Researcher: The target is ribosome maturation factor RimP from Mycoplasma nasistruthionis.

Target sequence: MDYKSYLEQDFNNILSVNLVQDKDFGQIISVVLDETDLNKIEAQASLIIAKLDLIPNLLEQYGVEVISKGQDLNLDLNNLSENLNQKISIKLSTPFNVGNEFQSEFDATLLEDKGQEILVQWNQKGRIRKLTFDKSNIIEIKKYTGL

Starting minibinder: QVRFGPDDDVSLSQLVALAMRYGTAEKRRIDEERGGVLILPVRYDPDNNQLRITTRFVSYEELAQ

Modelled complex:
Amino acid sequence: MDYKSYLEQDFNNILSVNLVQDKDFGQIISVVLDETDLNKIEAQASLIIAKLDLIPNLLEQYGVEVISKGQDLNLDLNNLSENLNQKISIKLSTPFNVGNEFQSEFDATLLEDKGQEILVQWNQKGRIRKLTFDKSNIIEIKKYTGL
Amino acid sequence: QVRFGPDDDVSLSQLVALAMRYGTAEKRRIDEERGGVLILPVRYDPDNNQLRITTRFVSYEELAQ
């Protein structure tokens, strides 16, 4: 049966549907969605599973897996305008020190792109700090994912 | 690993939140009509911001093997 065509009757964001072998769960109908909003993935996963469950004995034979489209979380240090006032994740080449705690990976709110530096707001265990970091010391800058 | 049994009151949104925090979260549910256990693992890949929601039925016959 062409499961992609079946699902496309009700869903317009199906990128792929493949039958895969999972080491833990056996044969799985793996559905990849053209969607990056994780709340929408959750809601659609429930509906996709329910639609497949209408096919007799399908879910007894196969698992179902719904996967969000991946996204590149990396930000461009030379083009940060869309991330102003948004939380970001930063990794430094040389750690900074506040209160004898060395930090090389942390989350902060991007306040300003000054060109060669960025100004961020960092919450140190409830204490709000505004810190400036040279871009040459930043080895990774990413969208914040809630971790 | 965060794992919930059939008696735990955990929604899919709660599983997703826990998977995003700890990497994985799982709920199990008794499926009396099909005679087995429905397993609902949720996995999150932070490097690609990729959520994976899986459901798999395991019959009581399979569990006994």

Modeller: All structures and binding outcomes here are computed predictions, not measurements.

Researcher: What happens with the binder mutations Val16→Arg in helix 1 and Leu51→Ser in strand 4?

Modeller: The predicted effect is strongly negative. Originally, Val16 rests against target Glu42, while Leu51 touches target Ile41 and pairs its backbone with target Ser68. The mutant cannot be placed reliably, so its contacts are unknown. Added bulk and charge or a lost hydrophobic side chain could be responsible. The starting design remains the baseline.

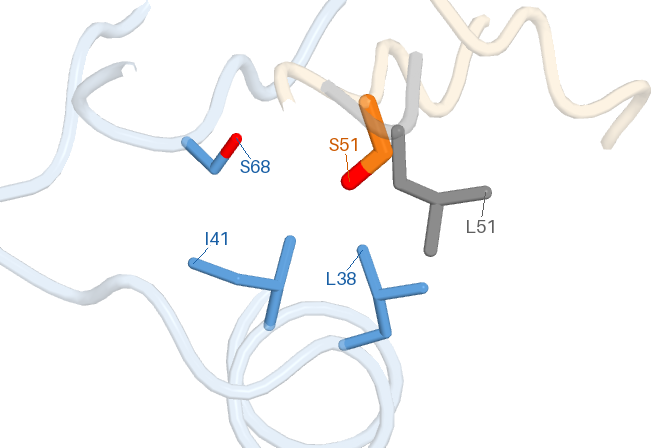
Leu51→Ser near target Leu38, Ile41 and Ser68, with the old side chain gray, the new one orange and target residues blue. In every panel, a dashed line is a polar contact in that particular model; only those that persist from model to model count as bonds in the text.

Researcher: And Leu51→Ile with Ile53→Tyr, both in strand 4?

Modeller: That pair has a negative predicted effect. The backbone pairing survives, but residue 51 trades target Ile41 for target Leu38, and Tyr53 reaches beyond target Ala45 to Ile41 and Glu42. Binder Val16 and Tyr44 lose their contacts, although binder Arg43 gains a salt bridge to target Asp24. The large ring may disturb the surrounding packing.

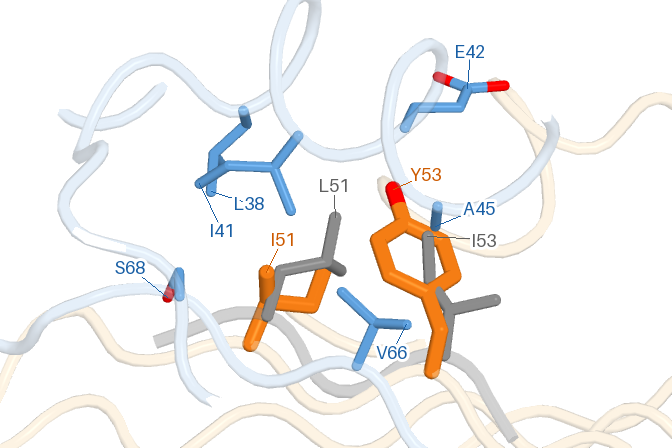
Leu51→Ile and Ile53→Tyr with target Leu38, Ile41, Glu42 and Ala45.

Researcher: What about Arg34→Ile, in a binder loop?

Modeller: The predicted effect is negative. Isoleucine still touches target Glu60 but cannot make arginine's salt bridge to target Asp53, and binder Phe57 loses contact with Glu60. This acidic patch seems to suit a long, positively charged side chain.

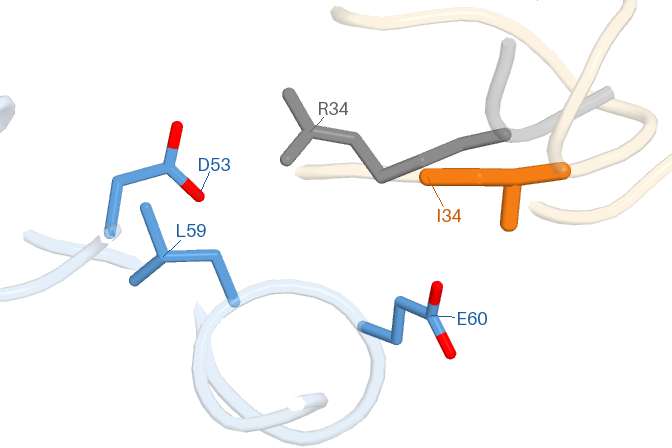
Arg34→Ile beside target Asp53, Leu59 and Glu60.

Researcher: How does Arg52→Thr in strand 4 fare?

Modeller: It comes out neutral in the prediction. Threonine still lies against target Glu65 and Ile67, and binder Gln50 picks up target Gly70. Both the salt bridge to Glu65 and binder Thr54's hydrogen bond to it disappear, so they look dispensable.

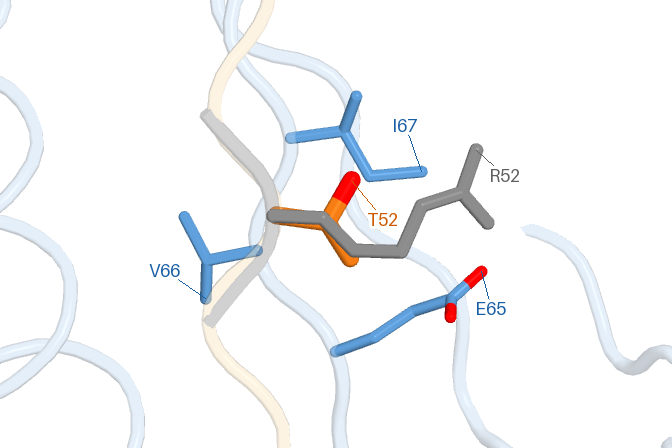
Arg52→Thr with target Glu65, Val66 and Ile67.

Researcher: What does the binder's Leu38→Phe do, in strand 3?

Modeller: Its predicted effect is positive, and this mutant becomes the baseline. The leucine has no consistent contact with the target, whereas phenylalanine reaches target Leu59. The larger ring probably buries hydrophobic surface that leucine leaves uncovered.

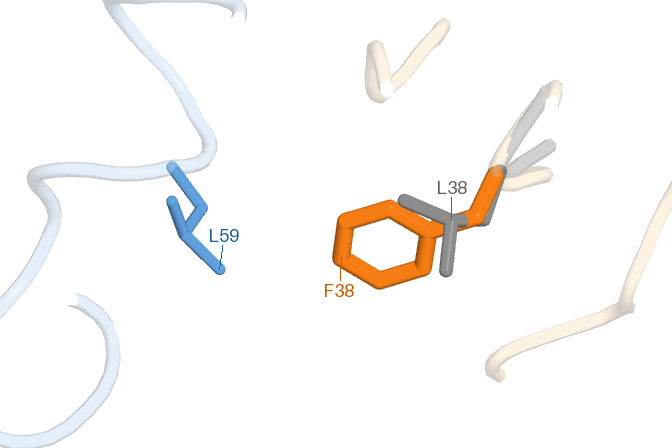
Binder Leu38→Phe beside target Leu59.

Researcher: And Val16→Ser in helix 1 with Asn49→His in strand 4?

Modeller: Together they are predicted to be neutral, so neither is kept. Serine only grazes target Glu42. Histidine gives up asparagine's hydrogen bond to target Gln71, still touches Gln71 and Leu73, and adds target Leu38 and Thr145. Binder Thr54 gains target Phe25, while binder Leu51 loses target Ile41. Gains and losses may cancel.

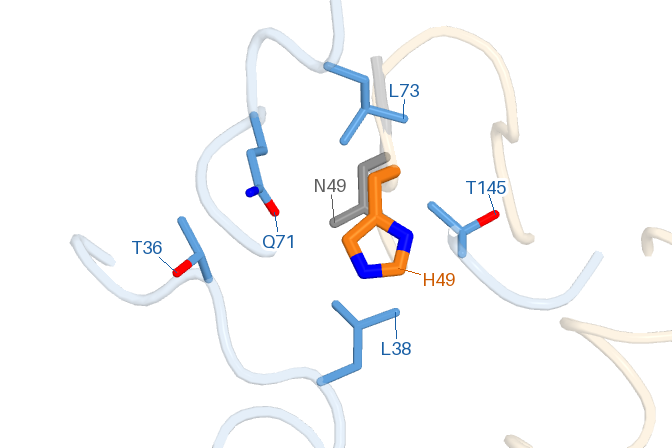
Asn49→His among target Leu38, Gln71, Leu73 and Thr145.

Researcher: What about Met20→Gln in helix 1 with Pro41→Arg in strand 3?

Modeller: The predicted effect is positive, and both join Phe38 in the baseline. Gln20 touches target Leu38 as methionine does. Arg41 keeps proline's contact with target Phe25 and adds salt bridges to target Asp22 and Asp24, while binder Ile39 and Thr54 also settle against Phe25. Charge pairing could help, as could removing a proline from a strand, but neither mutation can be credited alone.

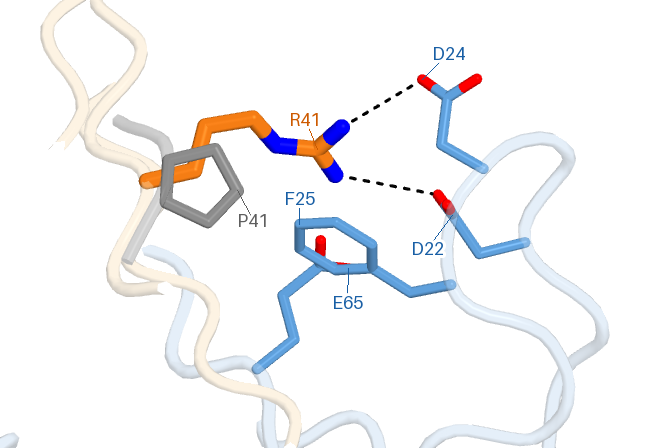
Pro41→Arg with target Asp22, Asp24, Phe25 and Glu65.

Researcher: How about Pro46→Lys in a loop, together with Leu51→Ile?

Modeller: The prediction is essentially unchanged. Either residue at 46 only brushes target Leu73. Ile51 preserves leucine's contacts with target Leu38, Ile41 and Ser68, though binder Val16 loses target Glu42. This tolerance hints that Tyr53 is the greater problem in the earlier pair.

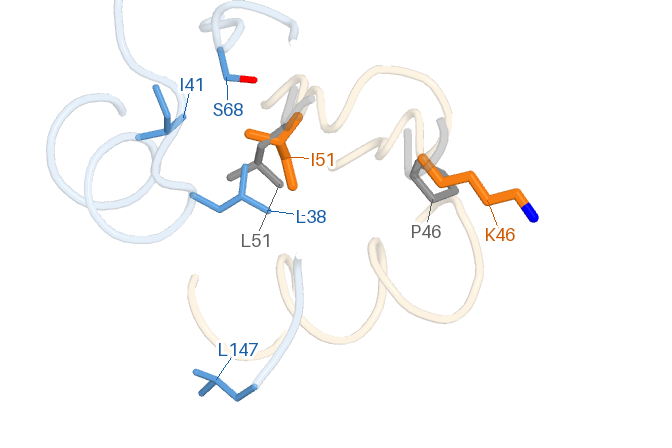
Leu51→Ile and Pro46→Lys with target Leu38, Ile41, Ser68 and Leu147.

Researcher: And Leu51→Ile paired with the loop mutation Asp47→Glu?

Modeller: Again the predicted effect is neutral. Residue 47 stays peripheral, skimming target Gln71 and Leu73 instead of Leu73 and Lys142, and Ile51 keeps leucine's partners. Binder Ser13 loses its backbone hydrogen bond to target Glu42, and Val16 its packing there, at no evident cost.

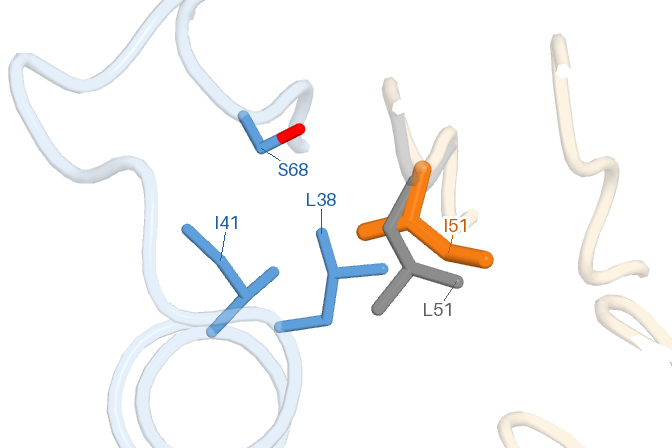
Leu51→Ile beside target Leu38, Ile41 and Ser68.

Researcher: What does Arg52→Gln do?

Modeller: It has no appreciable predicted effect. A hydrogen bond replaces the salt bridge to target Glu65, and packing against Glu65 and Ile67 persists. As with threonine, a positive charge appears unnecessary here.

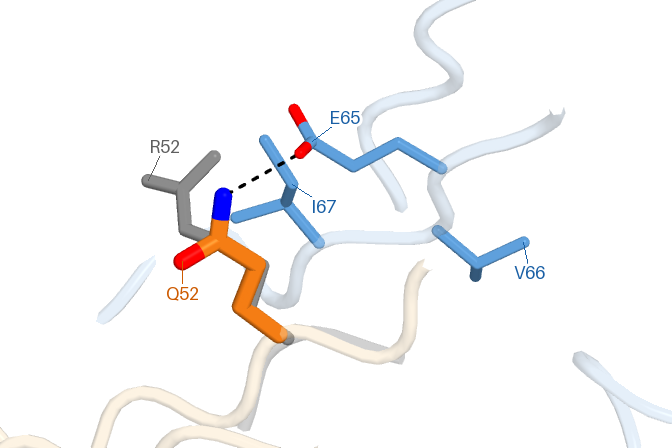
Arg52→Gln with target Glu65, Val66 and Ile67.

Researcher: What happens with Gln20→Val and Arg34→Tyr?

Modeller: The predicted effect is large and negative. The binder shifts, and residue 20 moves from target Leu38 to Glu42. Tyr34 finds no lasting partner, whereas the baseline's arginine forms salt bridges with target Asp53 and Glu60. Binder Phe38, Ile53 and Phe57 lose target Leu59, Ala45 and Glu60, respectively. Losing the charge plausibly contributes, as with Ile34, but valine may share the blame.

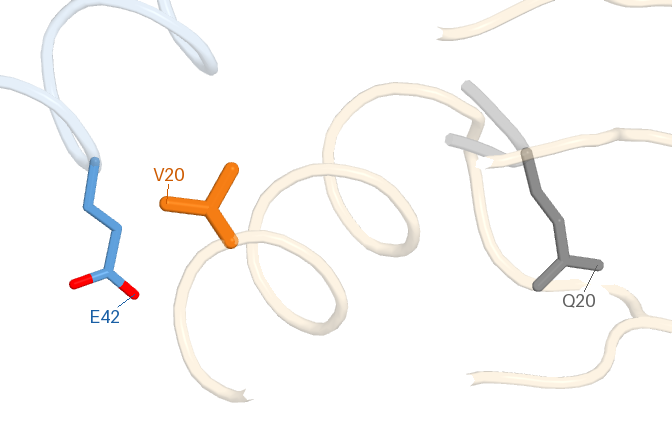
Gln20→Val near target Glu42, with the old binder laid onto the new pose.

Researcher: And Asn48→Ser, in the loop before strand 4?

Modeller: Neutral, by the prediction. Either residue makes a backbone-to-backbone hydrogen bond with target Gln71, which probably explains why the side chain matters little.

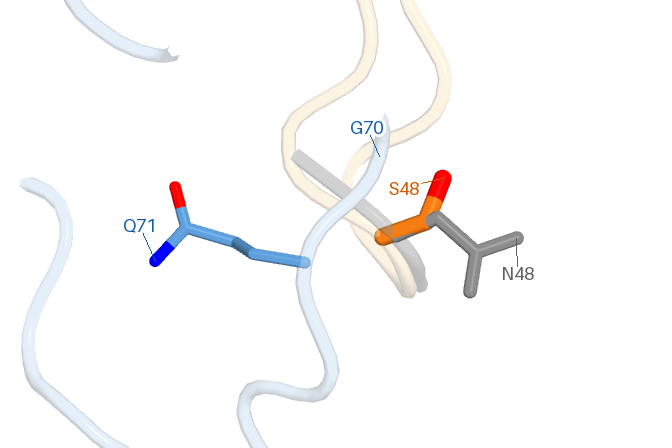
Asn48→Ser beside target Gly70 and Gln71.

Researcher: How does Arg41→Met fare?

Modeller: Its predicted effect is neutral. Methionine stays against target Phe25 but gives up the salt bridges to target Asp22 and Asp24. Binder Ile39 loses Phe25, while binder Arg43 gains a salt bridge to target Glu65. Either the aspartate bridges add little or the new one compensates.

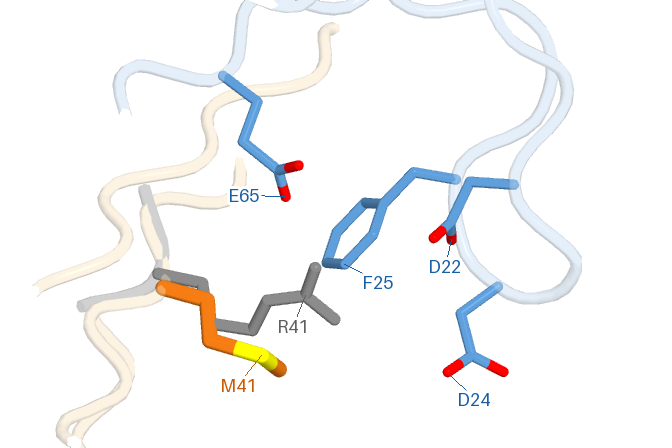
Arg41→Met with target Asp22, Asp24, Phe25 and Glu65.

Researcher: What about Asn48→Thr?

Modeller: No real change is predicted. The backbone hydrogen bond to target Gln71 remains, so the loop seems to accommodate a branched side chain too.

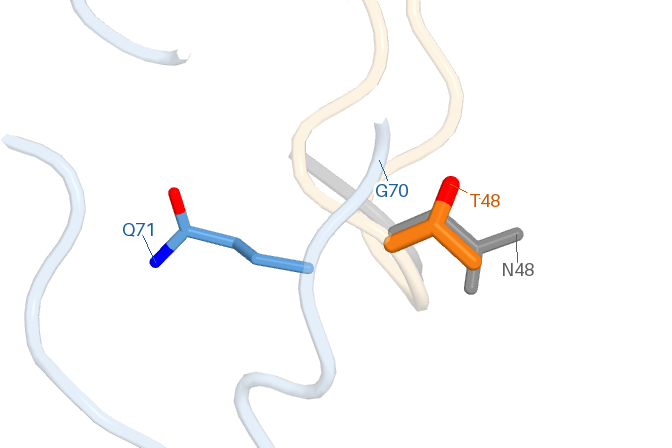
Asn48→Thr beside target Gly70 and Gln71.

Researcher: And Gln50→Asn, in strand 4?

Modeller: Here the predicted effect is negative. Glutamine lies against target Ile67 and Gly70 and hydrogen-bonds to the backbone of target Ser68. Asparagine retains only Gly70, and binder Gln20 also loses target Leu38. One methylene shorter, the side chain probably cannot bring its amide within reach.

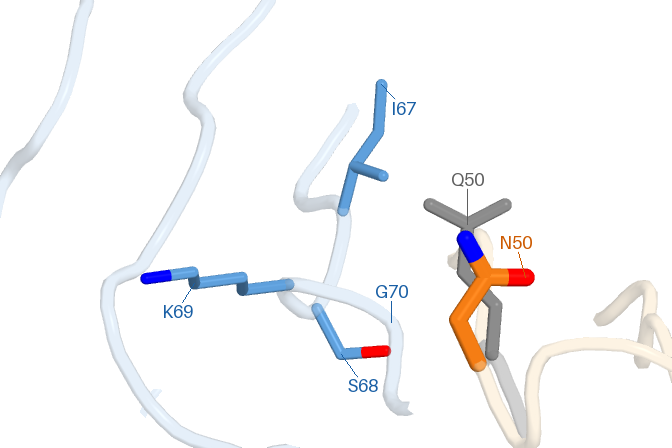
Gln50→Asn with target Ile67, Ser68, Lys69 and Gly70.

Researcher: What do Leu12→Lys in helix 1 and Asn48→His do together?

Modeller: Their predicted effect is neutral. Lysine keeps leucine's contact with target Glu42 and adds a hydrogen bond to target Ser46, while His48 preserves the backbone bond to target Gln71. Binder Ile53 gains target Ile41 and Glu42, but binder Ser13 loses its hydrogen bonds to Glu42 and binder Gln20 leaves target Leu38. These changes may offset one another.

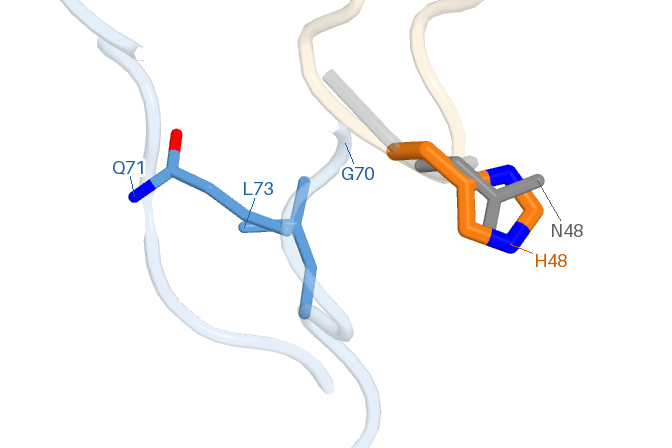
Asn48→His near target Gly70, Gln71 and Leu73.

Researcher: And Arg41→Val?

Modeller: The predicted effect is neutral. As with methionine, target Phe25 stays in contact, the aspartate bridges go, binder Ile39 leaves Phe25, and binder Arg43 pairs with target Glu65. Since such different side chains fare alike, the earlier gain may owe more to removing proline, or to Gln20, than to arginine's charge.

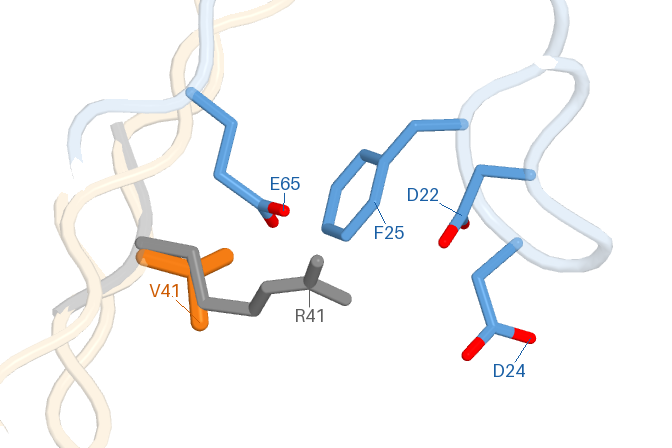
Arg41→Val with target Asp22, Asp24, Phe25 and Glu65.

Researcher: Which design is best overall?

Modeller: The one carrying Met20→Gln, Leu38→Phe and Pro41→Arg. Relative to the start, the predicted effect is strongly positive, and the interface is modelled with confidence.

Final sequence: QVRFGPDDDVSLSQLVALAQRYGTAEKRRIDEERGGVFILRVRYDPDNNQLRITTRFVSYEELAQ

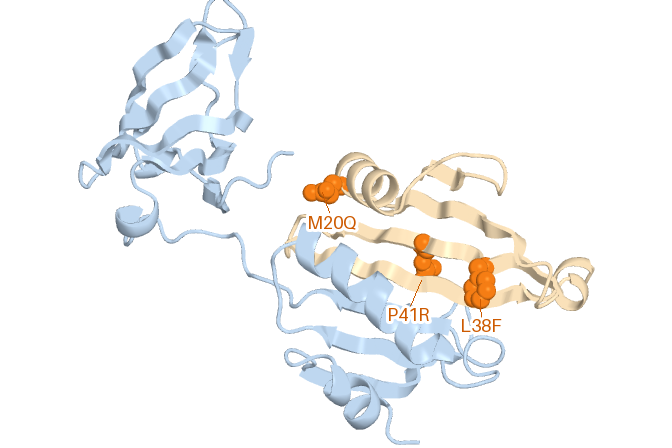
The final complex, with the target pale blue, the binder pale orange and the side chains that differ from the start as orange spheres.

Researcher: What does this target want from a binder?

Modeller: The predictions favor a binder whose strand 4 pairs with the target's backbone, joining binder Leu51, Ile53 and Thr55 to target Ser68, Val66 and Val64. Along that strand, they favor glutamine's reach at 50, leucine or isoleucine at 51 facing target Leu38 and Ile41, and probably a moderately sized hydrophobic residue at 53 facing target Ala45.

Beside the strand, they favor arginine at binder position 34 for target Asp53 and Glu60, and phenylalanine at 38 for target Leu59. At 41, arginine, methionine and valine all serve against target Phe25, though the benefit of replacing proline cannot be separated from that of Gln20. Binder positions 48 and 52 accept a range of polar side chains.

The predictions argue against replacing Arg34 with an uncharged residue or shortening Gln50. Arg16 with Ser51, Tyr53 with Ile51, and Val20 with Tyr34 are also best avoided, although that evidence concerns the pairs rather than the individual mutations.